The target was a WGR domain-containing protein from Alphaproteobacteria.

Target sequence: MYLRFEKFSHRDGQHRYLVLSLTPTLFGDWCVIQSTGPIGQPGGQERRNYCPTLGEAETLFESTRERQVKRGFVPIPVQMGLF

Starting minibinder sequence: NSIMEEFEELLERLRNSKSVDEVLIIWDDFDDWIMAVRKRLGGKDKDVQEFLQELKDKFQRKANIRIRIIKAIEAALNQ

A model of the two together, with the target as the first chain:
Amino acid sequence: MYLRFEKFSHRDGQHRYLVLSLTPTLFGDWCVIQSTGPIGQPGGQERRNYCPTLGEAETLFESTRERQVKRGFVPIPVQMGLF
Amino acid sequence: NSIMEEFEELLERLRNSKSVDEVLIIWDDFDDWIMAVRKRLGGKDKDVQEFLQELKDKFQRKANIRIRIIKAIEAALNQ
Repeated sequence: MYLRFEKFSHRDGQHRYLVLSLTPTLFGDWCVIQSTGPIGQPGGQERRNYCPTLGEAETLFESTRERQVKRGFVPIPVQMGLF
Repeated sequence: NSIMEEFEELLERLRNSKSVDEVLIIWDDFDDWIMAVRKRLGGKDKDVQEFLQELKDKFQRKANIRIRIIKAIEAALNQ
């Protein structure tokens, strides 16, 4: 489960990406991954939050999606398998 | 404000957070801040990259500990 967002601020010219993903681990739990950074420049951060169940991971994924939209990130249509 | 004073302010916010949602908001602010610090320090220097990695590692440890504390308090209050 993957979503890509971009945020562009006309105020400071900052252009950023955010990728939110949910994947099973090799250990049978679930990982929500948030990667963010500047577009077209090196540098970025990644965080991983592990959940014991898919349900908890889906809840974290959805609440994170909502929060990033509120922060001004706009969803970008993404083709399956492009990440 | 020095970079370390700014970092300590983020850690103070983290220490005072009361929910997992607040921790995640502060973590988003940290991500924005660390990208700005990289720009201020001239981003490509190896010593700068190591310094920033140390701050990232410390913040992540503190944030994860705070989440565990918050979840433990919430579990106790649900008794």

All structures and effects on binding described here were computed, and none was tested by experiment.

The first round made the change K56V in the binder's third helix, where lysine lay against target Q45. The variant was predicted to bind better and became the incumbent, the design on which further changes were built. Valine kept the Q45 contact, while binder M35 gained packing and a backbone hydrogen bond with target Q14. A compact, uncharged side chain may have let the binder settle more comfortably against this arginine-rich target.

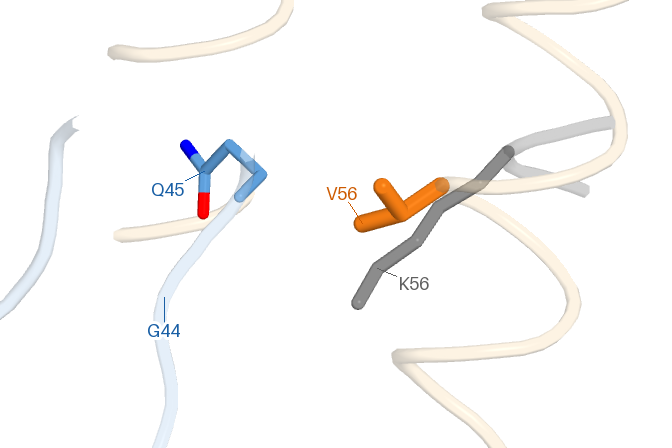
K56V, with the old side chain in gray, the new in orange, and target G44 and Q45 in blue. Here and below, any dashes link polar atoms that lie close in one sampled model; the text follows the consensus of the predictions, so the two can differ.

D28G removed a second-helix aspartate that formed salt bridges with target R47 and R67, hydrogen-bonded to Q68, and met R71 through packing and a backbone hydrogen bond. The result was a far poorer predicted binder and was discarded. It could not be placed reliably on the target, suggesting that the carboxylate anchored the interface, although glycine may also have weakened the helix.

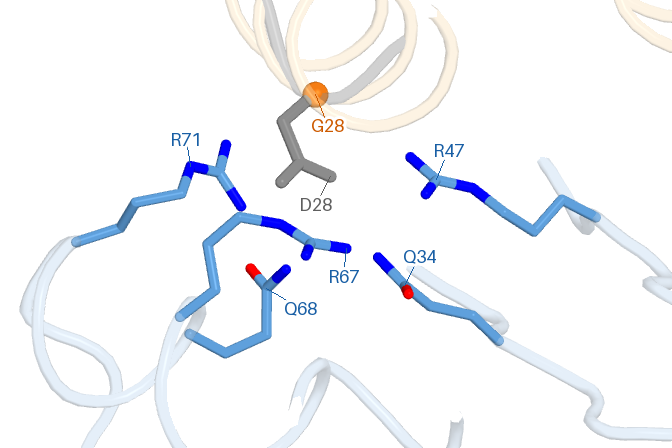
D28G, overlaid on the earlier pose, with target R47, R67, Q68 and R71.

In the third helix, Q49M replaced a glutamine resting on target P42. Predicted binding was essentially unchanged, and the incumbent stayed. Methionine only grazed target G43, and binder M35 and K39 lost some packing, apparently at little cost.

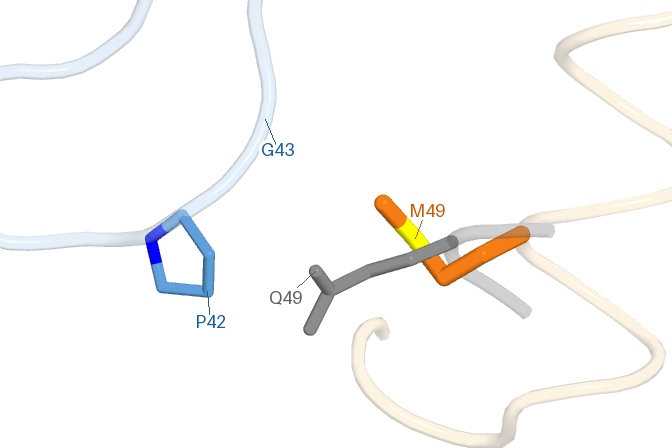
Q49M beside target P42 and G43.

M35L altered a second-helix methionine that lay across target Q14, R16, G37 and P38 and made a backbone hydrogen bond to Q14. The change was expected neither to help nor to hurt, so methionine remained. Leucine touched target R16, G37 and Q45, and binder Q60 gained a hydrogen bond to the backbone of target E46. One aliphatic side chain seemed able to stand in for another.

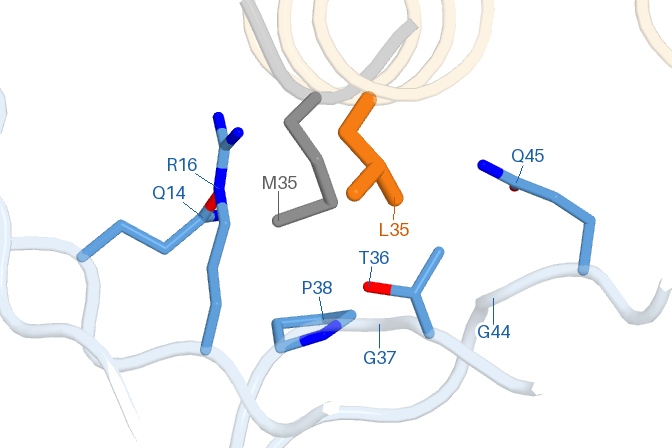
M35L among target Q14, R16, G37, P38 and Q45.

One helical turn away, D31N replaced an aspartate that contacted target T36, hydrogen-bonded to Q45 and formed a salt bridge with R47. This variant was predicted to bind worse and was dropped. Asparagine preserved the packing against T36 and Q45 but lost the polar interactions. Since the two residues are similar in size, charge probably mattered, and a new salt bridge from binder D29 to target R71 did not make up the loss.

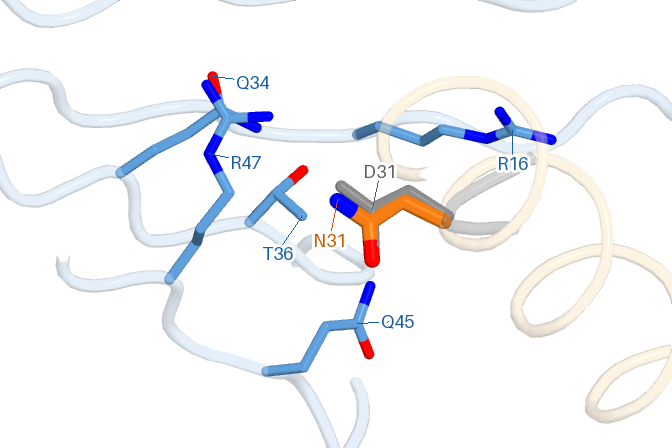
D31N with target T36, Q45 and R47.

D28H returned to the binder aspartate held among target R47, R67, Q68 and R71. The change was expected to hurt severely and was not kept. As with glycine, no dependable bound arrangement emerged. The common loss was negative charge, which these arginines likely required of a partner.

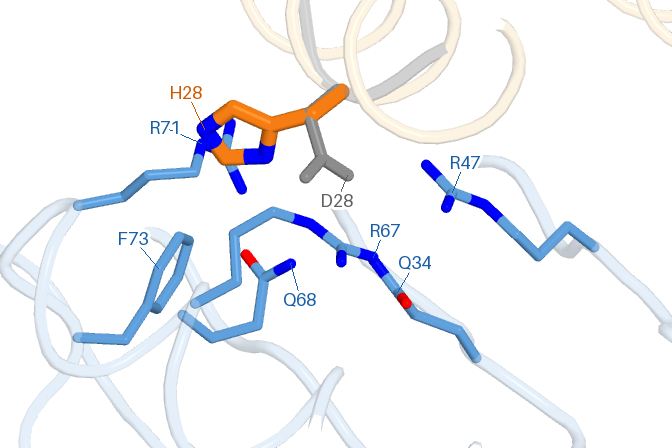
D28H, overlaid on the earlier pose, with target R47, R67, Q68 and R71.

I25V shortened a second-helix residue that only brushed target R67. The variant was predicted to bind about as well, leaving the incumbent in place. Valine made the same glancing contact, so the missing carbon had presumably contributed little.

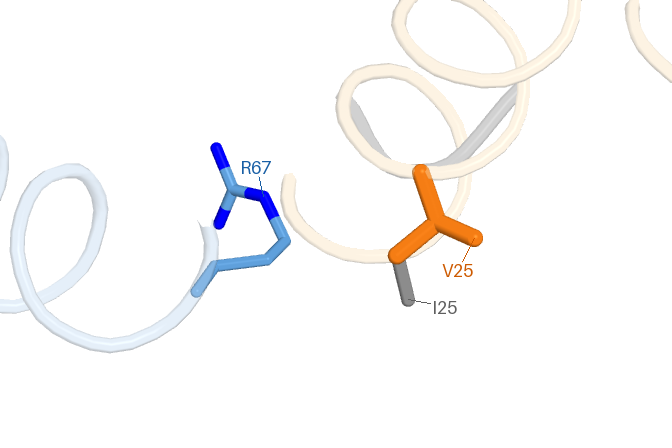
I25V near target R67.

The next round tried M35F, again replacing the methionine spread over target Q14, R16, G37 and P38. It gave a better predicted binder, which became the incumbent. Phenylalanine retained those contacts and the backbone hydrogen bond to Q14, and binder Q60 bonded to the backbone of target E46. That Q60 bond had also appeared with leucine, without benefit, so the likelier explanation was that a broad, rigid ring covered this patch more effectively.

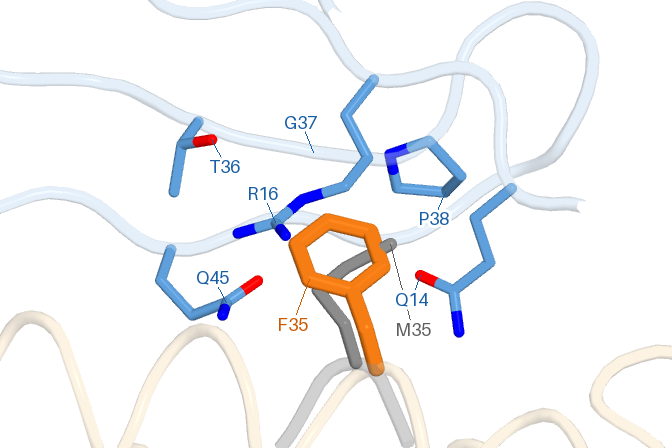
M35F among target Q14, R16, G37 and P38.

G43F changed a binder loop glycine that had no persistent contact with the target. The variant was predicted to bind better, and F43 was carried forward with V56 and F35. The new ring lay against target P38 and Q41. Binder R38 shifted onto target G43, giving up its contact with P38 and its hydrogen bond to the P42 backbone. Aromatic rings pair well with proline, and the added surface plausibly outweighed those losses.

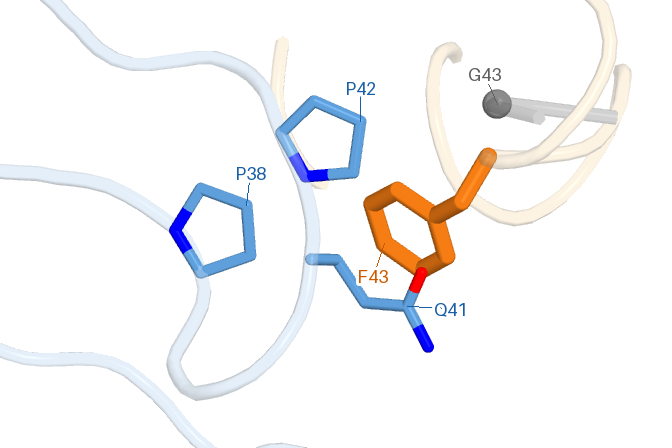
G43F with target P38, Q41 and P42.

Back in the second helix, W27Q replaced a tryptophan that leaned on target R47. Predicted binding hardly moved, and tryptophan stayed. Glutamine also reached R47, although binder D31 lost its packing against target Q45. The contact at position 27 did not appear to need an aromatic ring.

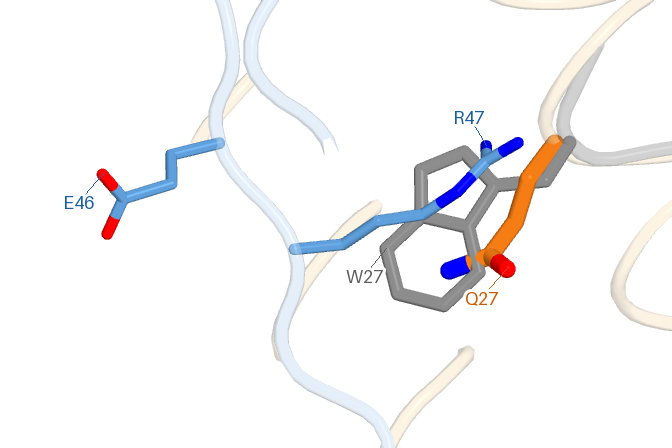
W27Q beside target E46 and R47.

I34L rearranged the branching of a second-helix side chain in faint contact with target Q45. The result was a comparable predicted binder and was not adopted. Leucine sat more firmly on Q45, and binder R38 gained hydrogen bonds to target Q45 and the G44 backbone. These gains may have been offset, since binder D31 lost packing on Q45 and binder K71 lost its hydrogen bond to the backbone of target Y50.

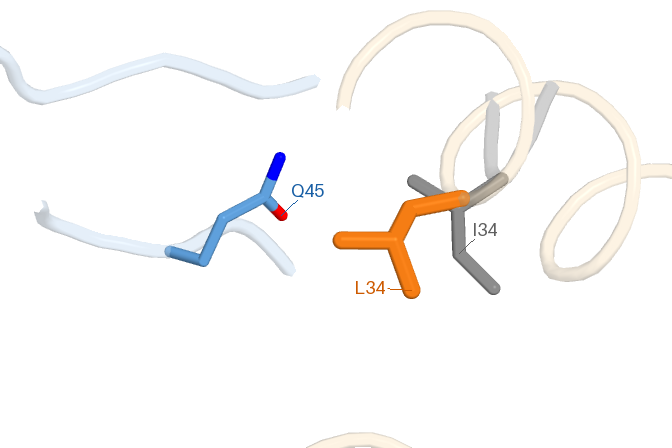
I34L beside target Q45.

Farther along that helix, K39M replaced a lysine hydrogen-bonded to the backbone of target D12. The change was expected to be neutral, and the incumbent stood. Methionine merely skimmed target D12 and G13, while binder F43 gained contact with target P42. Either the lysine's bond was worth little or the new packing balanced it.

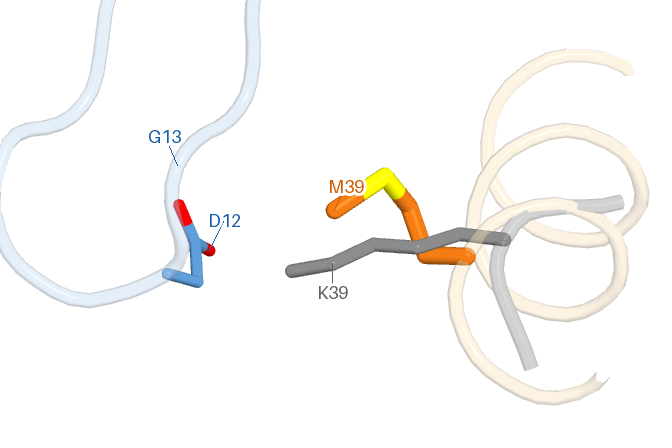
K39M near target D12 and G13.

D31Q revisited the binder aspartate that engaged target T36, Q45 and R47. The variant was predicted to bind far worse and was rejected. Glutamine still lay against T36 and Q45 and found a hydrogen bond to target Q34, but the R47 salt bridge and Q45 hydrogen bond were gone. Both amides thus pointed to a need for charge, and glutamine's extra length may explain its larger penalty.

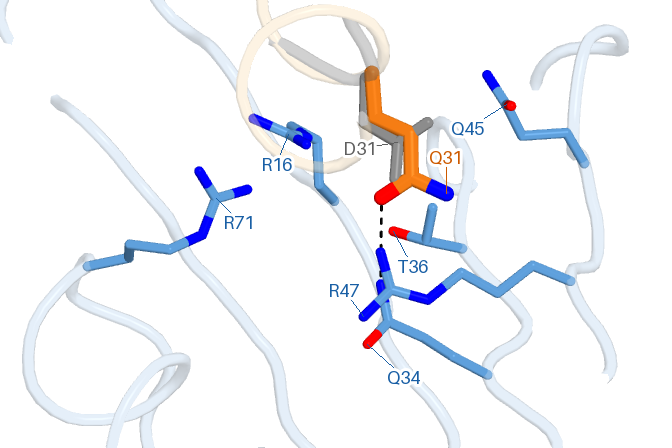
D31Q with target Q34, T36, Q45 and R47.

Q53K exchanged a third-helix glutamine that hydrogen-bonded to the backbone of target G44. Predicted binding was much the same, so glutamine remained. Lysine found no lasting partner. Elsewhere, binder R38 gained a hydrogen bond to target Q45, while binder D31 lost its Q45 packing and binder K71 its bond to target Y50. The G44 bond appeared dispensable.

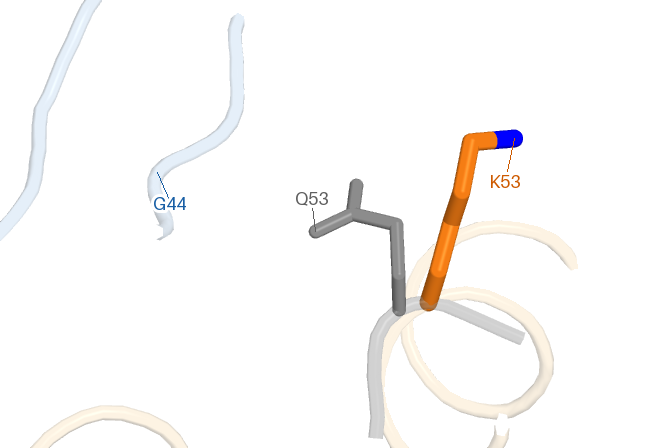
Q53K near target G44.

L24R replaced a second-helix leucine at the fringe of target R47, N49, L60 and R67. The variant was neither a better nor a poorer predicted binder and was set aside. Arginine rested against target L60, and binder K71 again lost its bond to target Y50. The long side chain may have kept its charge clear of the nearby target arginines.

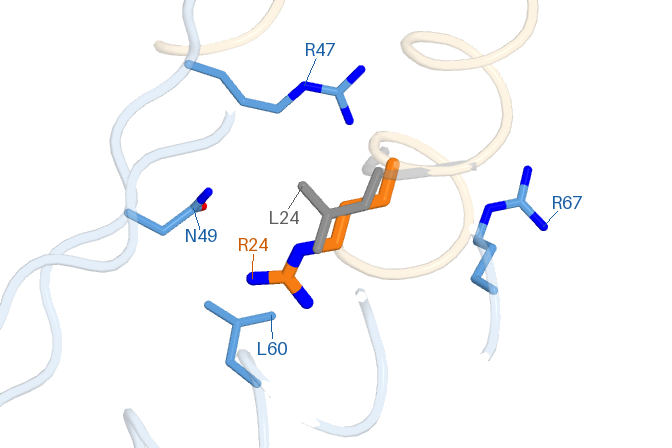
L24R among target R47, N49, L60 and R67.

F35Q replaced the binder phenylalanine that now covered target Q14, R16 and P38. The change was expected to hurt greatly, and phenylalanine was retained. Glutamine touched target R16 and G37 but no longer packed against Q14 or P38. Leucine had lacked that packing too while matching methionine, so the large penalty more likely reflected a polar amide at a site suited to nonpolar surface.

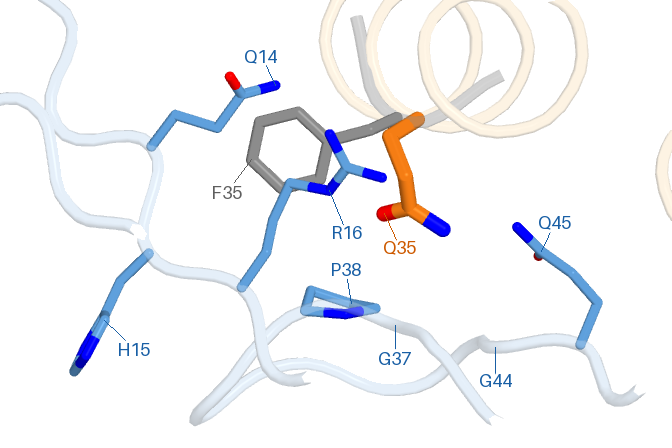
F35Q among target Q14, R16, G37 and P38.

R38H altered the second-helix arginine lying against target G43. The variant was predicted to bind worse, and the incumbent held. Histidine scarcely reached G43, and binder K71 lost its bond to target Y50. New contacts from binder W27, I34 and Q60 to target R47, Q45 and R48, respectively, did not compensate. The K71 bond had been lost harmlessly before, so arginine's reach may have mattered, but the contacts did not settle the cause.

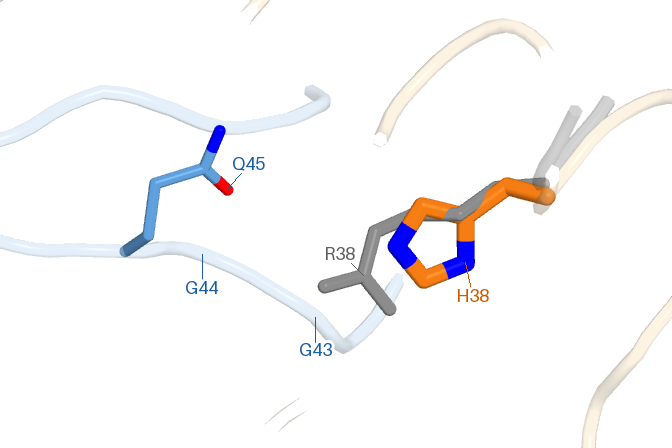
R38H with target G43, G44 and Q45.

The best design overall combined K56V, M35F and G43F. It was predicted to bind far better than the starting design, and its interface was modeled with confidence.

Final sequence: NSIMEEFEELLERLRNSKSVDEVLIIWDDFDDWIFAVRKRLGFKDKDVQEFLQELVDKFQRKANIRIRIIKAIEAALNQ

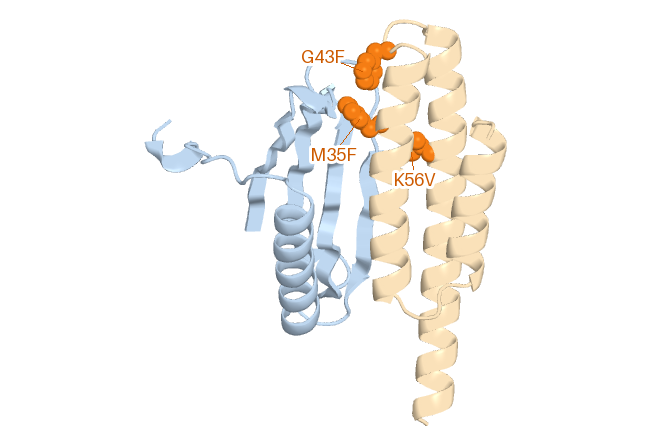
The final complex, with the target in pale blue, the binder in pale orange and the side chains that differ from the start as orange spheres.

For this target, the predictions favored a helix presenting acidic side chains to a cluster of arginines. Binder D28 paired with target R47, R67 and R71, and binder D31 with R47. Binder D32 bridged target R16 and R71, although its importance was never tested. Beside these charges, the predictions favored nonpolar bulk: phenylalanine at binder position 35 over target Q14, R16 and P38, and another at position 43 against target P38 and Q41. They also preferred valine to lysine at binder position 56, and arginine to histidine at 38. Binder positions 24, 25, 27, 34, 39, 49 and 53 each tolerated the one substitution tried, without predicted gain. The main changes to avoid were removing the carboxylate at 28 or 31, even for a closely related amide at 31, and putting a polar side chain such as glutamine at 35.